The target is a lipocalin family protein from an uncultured Jannaschia species, or possibly one domain of it. Its site combines a helix with a hydrophobic face and the neighbouring strands and loops.

Target sequence: MRALVLLVALTACTPSTPVQTFRDPAVTIASKADFDAARFAGRWHEIARLEGAVACPLLDAGMAGHRLRLAETCVDGRRRRVARLVGPGRLALSDGTELWVLWIDADGRTAILASPDGGIARILDRQPYVAEDRWRAALAVLEFNGFRTDALAVTSAAAGRIGDYPK

The starting design is an 87-residue minibinder: MKKVKIERATGGDAETGFVITATEKLTKKERRFVSKALRKIIKRFKNDYLKRFIRLFIDLLASGASGSDLILSPDPPEREVIEEIEL

Predicted structure:
Amino acid sequence: MRALVLLVALTACTPSTPVQTFRDPAVTIASKADFDAARFAGRWHEIARLEGAVACPLLDAGMAGHRLRLAETCVDGRRRRVARLVGPGRLALSDGTELWVLWIDADGRTAILASPDGGIARILDRQPYVAEDRWRAALAVLEFNGFRTDALAVTSAAAGRIGDYPK
Amino acid sequence: MKKVKIERATGGDAETGFVITATEKLTKKERRFVSKALRKIIKRFKNDYLKRFIRLFIDLLASGASGSDLILSPDPPEREVIEEIEL
Repeated sequence: MRALVLLVALTACTPSTPVQTFRDPAVTIASKADFDAARFAGRWHEIARLEGAVACPLLDAGMAGHRLRLAETCVDGRRRRVARLVGPGRLALSDGTELWVLWIDADGRTAILASPDGGIARILDRQPYVAEDRWRAALAVLEFNGFRTDALAVTSAAAGRIGDYPK
Repeated sequence: MKKVKIERATGGDAETGFVITATEKLTKKERRFVSKALRKIIKRFKNDYLKRFIRLFIDLLASGASGSDLILSPDPPEREVIEEIEL
């Protein structure tokens, strides 16, 4: 009985599963140094997200003073959050989420949103599809920042538009 | 004149970051030229993170994308150019 109590105590030391992370925390994460919130404004289509995340096909970003208002259309409903810029491309959302803009291409067409804790990684585009070169660049940026890109799920709207021919 | 710059970015809390930028969009020929120059320049650095960052930028040039950077400071960092490639 006393040995069983010790065994239960060892099991109890790991009762909660940590937030699943798709990023190696030993890798230094970086954000977009020249991030411009006004240029980020407008509509974004979700191209890819981490597997297991709720799909949110549309993100509408708008300026509200020095903050960004984020309105998302998700498969489970709509949500609205307000983001404060706490550093270059580093957003503190009203729900406590920490969200970094890791990259935006030079034309402002493709962007990456991710969390340093590894729980969020999204590839966004102004269109519901993404060019092959932008896709490969986005994957390279995510990998550089320690994310597992094999854990990405491509949205149904973008499937087959990255170079494959789906039906 | 088009330039590609590598800058060290420092903040008030002594954290160091790096920024690589092109002043204008680069042509395919210019991207090849910059990639060759960066491969030579990278040999002069001992900082492994900076070397990885330069390699990422070379990969982005090959894909046709431009601009990649890193800032680790919560304050507006001072920028110091540490390398410059003119085109």

Every structure and binding effect here is predicted by computer, not measured.

At the start, Y49, R52, F53, L56 and L60 on the binder's second helix cover target A137, A140, V141 and F144. Binder A65 rests on target W103, and binder K25 forms a salt bridge with target D107. Each design edits the running best, initially this starting binder.

Would you estimate that V19N improves, impairs or maintains binding? It likely maintains predicted binding. Valine on the binder's second strand sits against target A33, which the polar asparagine only grazes. The binder shifts and its S66 meets target A106, perhaps compensating. The edit is not kept.

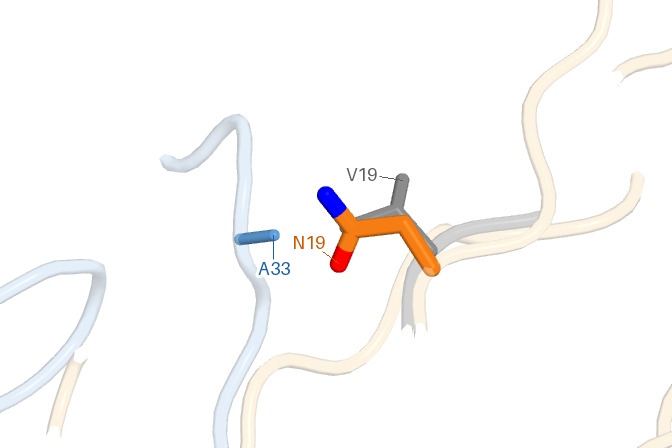
V19N beside target A33, with the old side chain in gray, the new one in orange and target residues in blue. These views use one predicted model apiece and draw its polar contacts as dashes; the discussion ignores those that don't recur across predictions.

Does the design with L56V and L60S bind more tightly than the running best? No, it is predicted to bind far less tightly. On the binder's second helix, the shorter valine keeps target V141 and F144 but loses A140. Serine leaves target A137 and V141 for W103, which binder A65 no longer contacts. Thinner hydrophobic cover probably explains the drop, though neither edit is isolated.

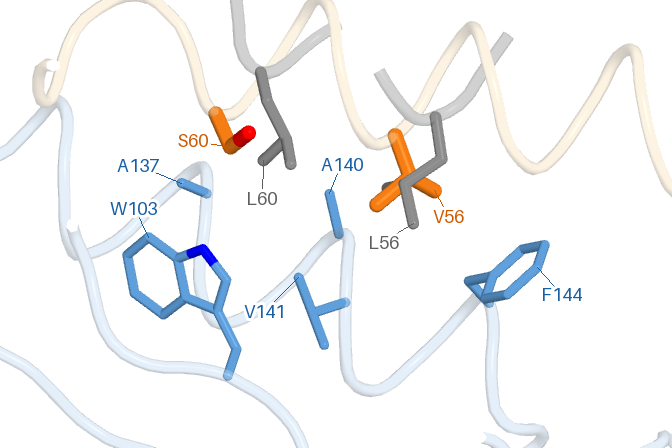
L56V and L60S with target W103, A137, A140, V141 and F144.

Can S63L be regarded as beneficial for engaging the target? Yes, it is predicted to be beneficial. Serine on the second helix lies against target D133, whereas leucine reaches R136 and A137, plausibly extending the hydrophobic surface over the arginine's carbon stem and the alanine's methyl group. Binder G64 also gains a backbone hydrogen bond to target R134, and binder R79 a salt bridge to target D34. S63L is carried forward.

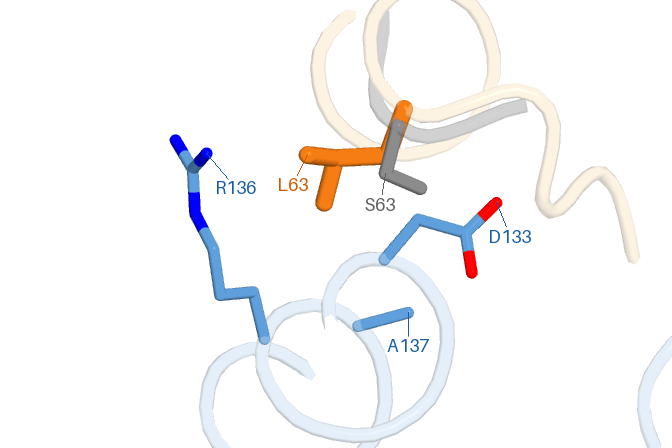
S63L with target D133, R136 and A137.

Is binding enhanced by P74D? No, modelled binding is essentially unaltered. The loop proline only brushes target V86, and aspartate merely skims target G87, P88 and R90, forming no salt bridge with the arginine. The running best stands.

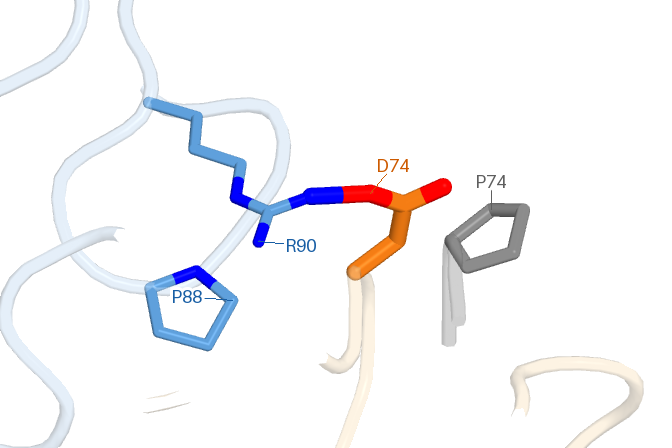
P74D near target P88 and R90.

Are L56V and G67A together likely to improve, impair or maintain binding? They are predicted to impair it greatly. Valine retains target F144 but gives up A140 and V141, and the links from binder G64 and R79 disappear. Loop position 67 exchanges a faint contact with target W103 for another with K32. Lost packing at 56 seems the likelier cause, and neither edit is kept.

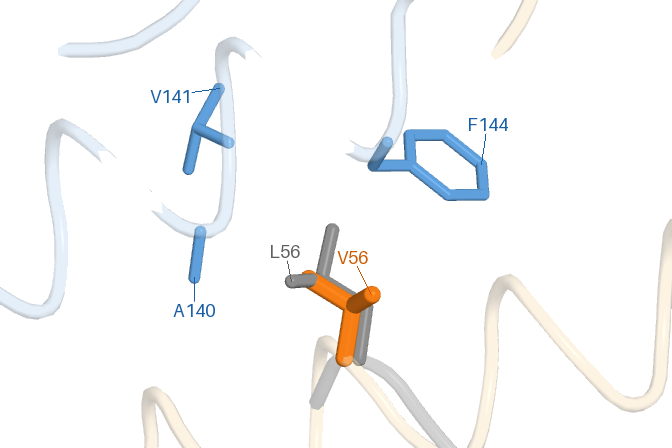
L56V facing target A140, V141 and F144.

Does the L70F design bind more tightly than the running best? No, about as tightly, by prediction. Leucine on the binder's third strand contacts target A33 and pairs its backbone with target S31. Phenylalanine lies on target A30 instead, apparently an even trade, and is not adopted.

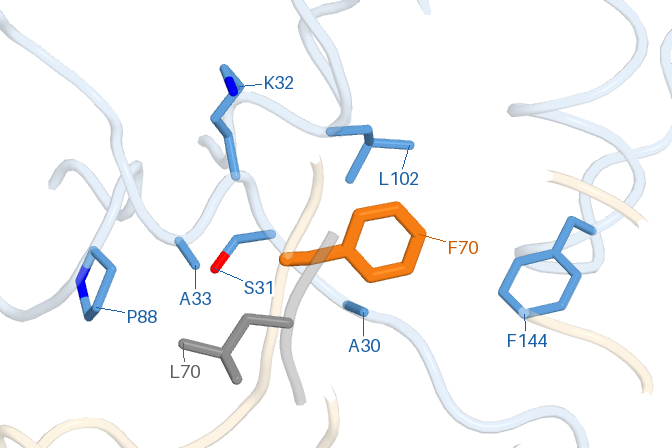
L70F among target A30, S31, K32, A33, P88, L102 and F144.

Can L56I with L72A be considered beneficial? No, the pair is computed to be detrimental. Isoleucine, which branches nearer the backbone than leucine, misses target V141. On the third strand, alanine loses leucine's packing against target P88 and its backbone hydrogen bond to R90. The binder's G64 and R79 links also go. Either edit could be responsible, and both are dropped.

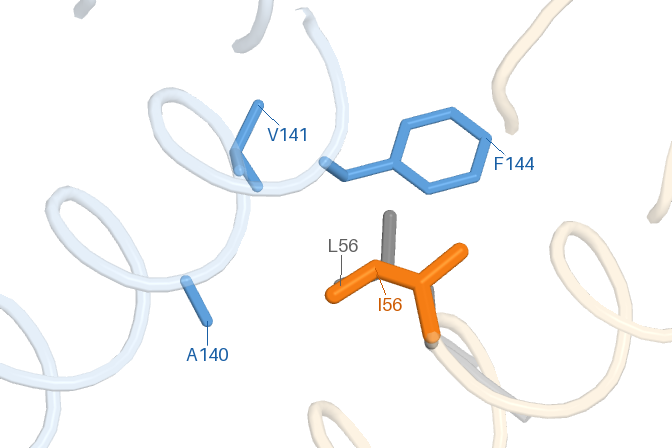
L56I facing target A140, V141 and F144.

Is binding enhanced by L56F with L70F? No, it is predicted to be essentially unaltered. Binder F56 covers target A140, V141 and F144 as leucine does, suggesting that a nonpolar ring fits. Position 70 leaves target S31 and A33 for D34. As the binder shifts, its T16 meets target T28 and its D69 bonds to target W103, while its G64 and R79 links break. The running best is unchanged.

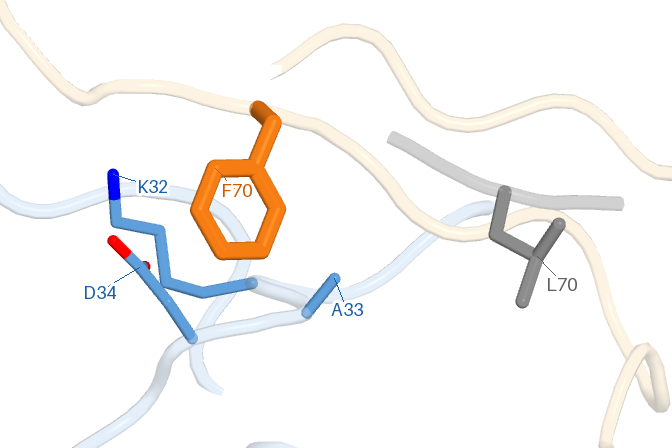
L70F with target K32, A33 and D34, the old binder overlaid on the new pose.

Would you expect F45V, D69S and I71V to improve, impair or maintain binding? They likely maintain it in the model. Loop position 45 has no lasting target contact before or after. Serine 69 hydrogen-bonds to target D34, where aspartate only skirts nearby residues, and strand position 71 moves from target T28 to A33. Losing the binder's G64 and R79 links may offset any gain. None of these edits is kept here.

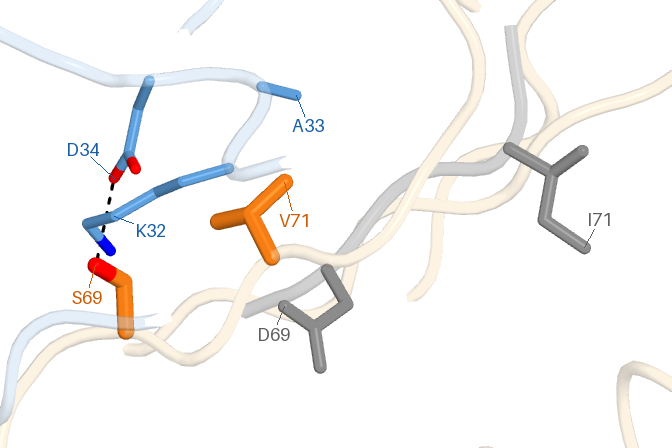
I71V and D69S with target K32, A33 and D34, the old binder overlaid on the new pose.

Does the L56Y design bind more tightly than the running best? No, its computed binding is far weaker. Tyrosine contacts target V141 and F144 but not A140. Binder L60 loses target A137 and binder R79 its salt bridge, although binder K25 gains target A106. Since phenylalanine appears tolerated, the trouble may be tyrosine's hydroxyl, which is costly to bury against a nonpolar surface.

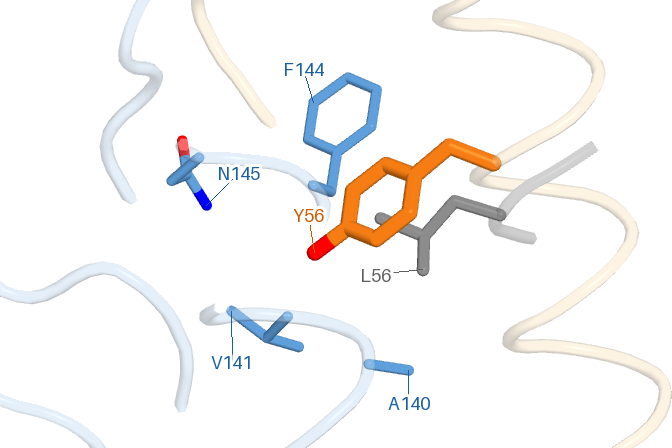
L56Y with target A140, V141, F144 and N145.

Can Y49E, L56F and D69S be regarded as beneficial together? Yes, the prediction is a benefit. On the second helix, glutamate replaces tyrosine's packing against target T28 and F144 with a hydrogen bond to T28. Binder F56 holds target V141 and F144, though not A140. Serine 69 pairs its backbone with target A33 and lies against D34, where an aspartate might be repelled.

The binder shifts, its R52 and S68 bonding to the target backbone at T28 and I104 respectively, while its L60 packing and G64 bond are lost. No single edit can take the credit, and all three join S63L in the running best.

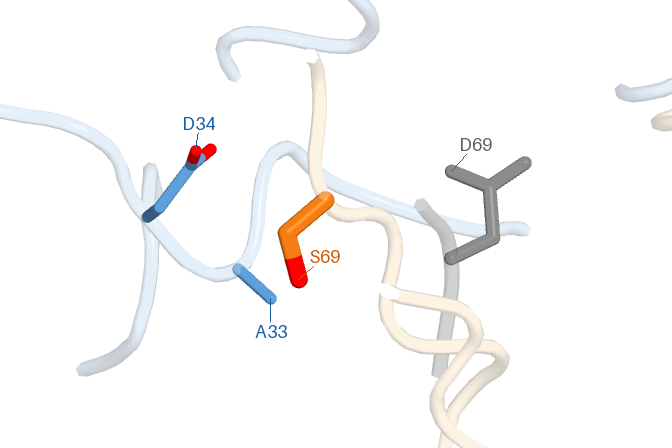
D69S with target A33 and D34, the old binder overlaid on the new pose.

Is binding enhanced by K25E, E49L and L72A? No, predicted binding is greatly diminished. At loop position 25, the salt bridge to target D107 gives way to like charges close together. Leucine 49 touches target T28 but cannot replace the hydrogen bond. Alanine 72 gains a backbone bond to target R90 but abandons T28, A30 and F144. Hydrogen bonds from binder R52, S68 and S69 also vanish. Each edit may contribute, and all are discarded.

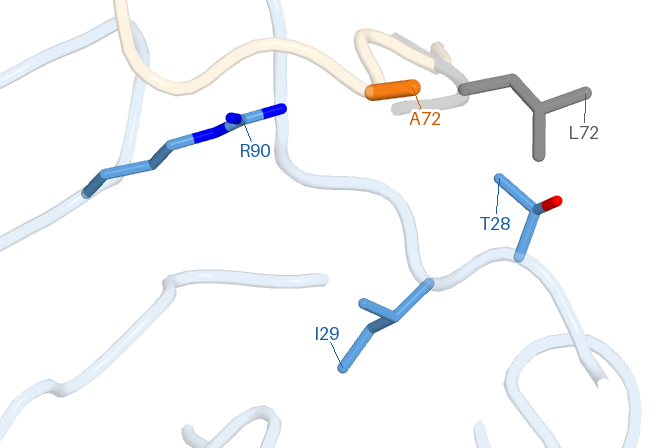
L72A with target T28, I29 and R90, the old binder overlaid on the new pose.

Would you estimate that K25P, F56Y and D75S improve, impair or maintain binding? They are expected to impair it severely. Proline loses lysine's contacts with target A106 and D107, and loop serine 75 reduces a salt bridge with target R90 to a hydrogen bond. Tyrosine keeps target V141 and F144 but again brings a hydroxyl, and binder L63 leaves target R136. These possible costs cannot be separated, and the running best stands.

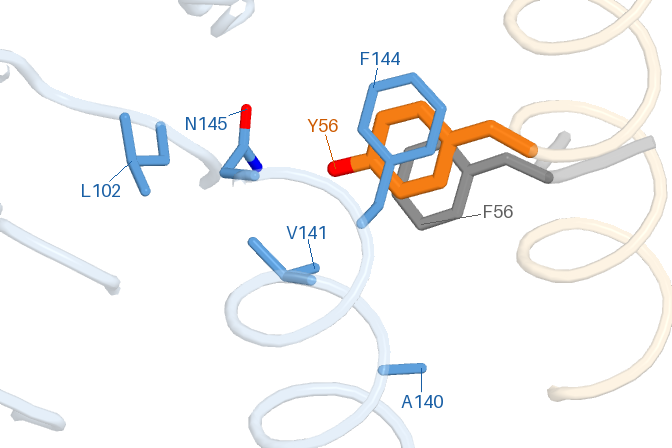
F56Y with target L102, A140, V141, F144 and N145.

Does the design with V4I and A65V bind more tightly than the running best? Yes, it is predicted to bind more tightly. Position 4, on the first strand, makes no stable target contact either way. Loop valine 65 keeps alanine's contact with target W103 and adds A137, while binder F56 gains target A140. Filling a small hydrophobic gap is a plausible reason, though an indirect effect of V4I remains possible. Both edits are carried forward.

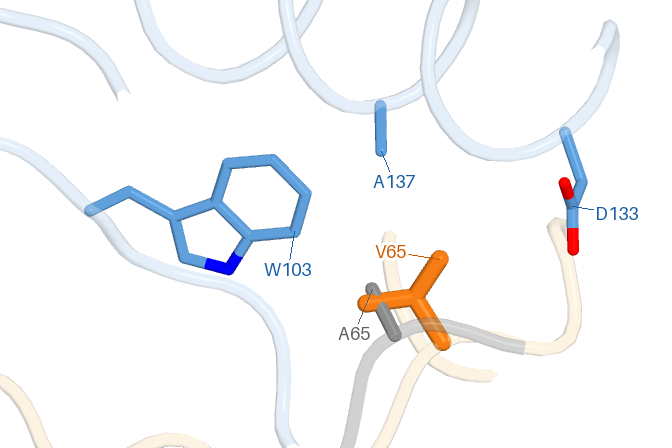
A65V with target W103, D133 and A137.

Can F53W be considered beneficial? No, it is modelled as strongly detrimental. Tryptophan on the second helix keeps target F144 and adds A30. However, binder E49 and S68 lose hydrogen bonds to target T28 and W103, and binder I71 leaves target P88. The larger ring may disturb the surrounding fit, and phenylalanine stays.

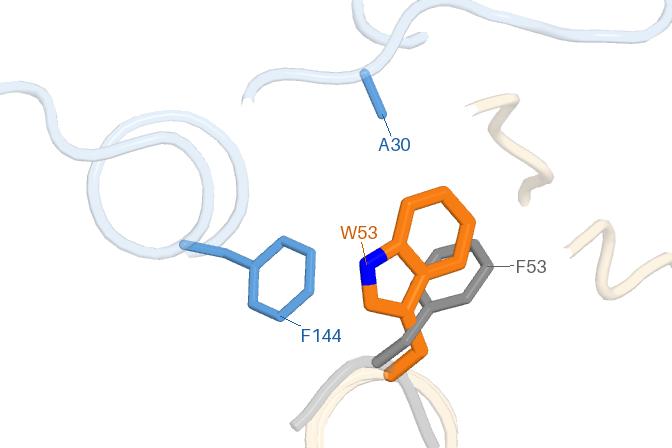
F53W with target A30 and F144.

Is binding enhanced by I71F? No, computed binding is much diminished. This third-strand position keeps its backbone pairing with target S31 and gains a backbone bond to R90, but stops packing against A33 and P88. Binder L72 loses target F144, and binder S73 its bonds to target I29. The bulky ring seems to unsettle the strand, and isoleucine stays.

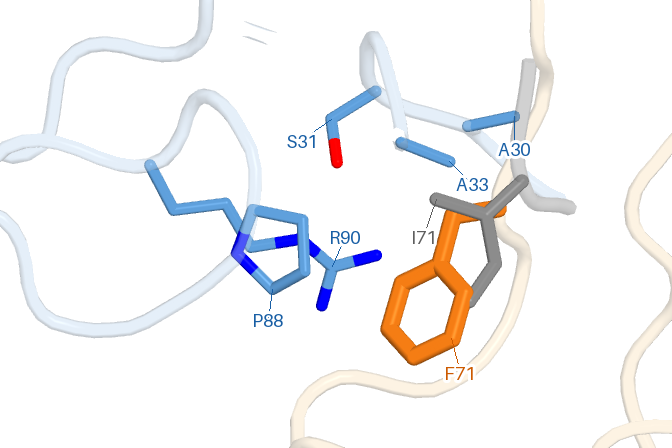
I71F with target A30, S31, A33, P88 and R90.

The overall best carries V4I, Y49E, L56F, S63L, A65V and D69S. It is predicted to bind far better than the start, with a confidently modelled interface.

Its sequence: MKKIKIERATGGDAETGFVITATEKLTKKERRFVSKALRKIIKRFKNDELKRFIRFFIDLLALGVSGSSLILSPDPPEREVIEEIEL

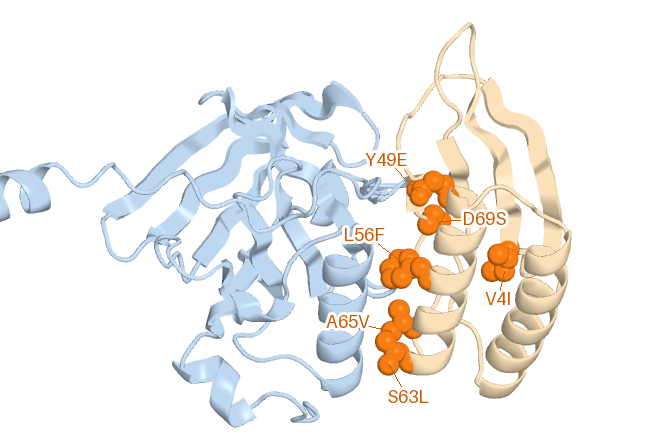
The final complex, with the target in pale blue, the binder in pale orange and side chains that differ from the start as orange spheres.

The predictions favor a binder that covers the target's helix and W103 with well-fitted hydrophobic side chains: phenylalanine at 53, leucine or phenylalanine at 56, leucine at 60 and 63, and valine at 65. They also favor backbone pairing of binder S69, I71 and S73 with target A33, S31 and I29, supported by aliphatic packing from binder I71 and L72. Around this core, the favored design keeps binder K25 opposite target D107, and hydrogen bonds from binder E49, R52 and S68.

The predictions argue most clearly against tyrosine at binder position 56, tryptophan at 53 and phenylalanine at 71. On the weaker evidence of combined edits, they also discourage valine or isoleucine at 56, small residues at 60 and 72, and losing the positive charge at 25.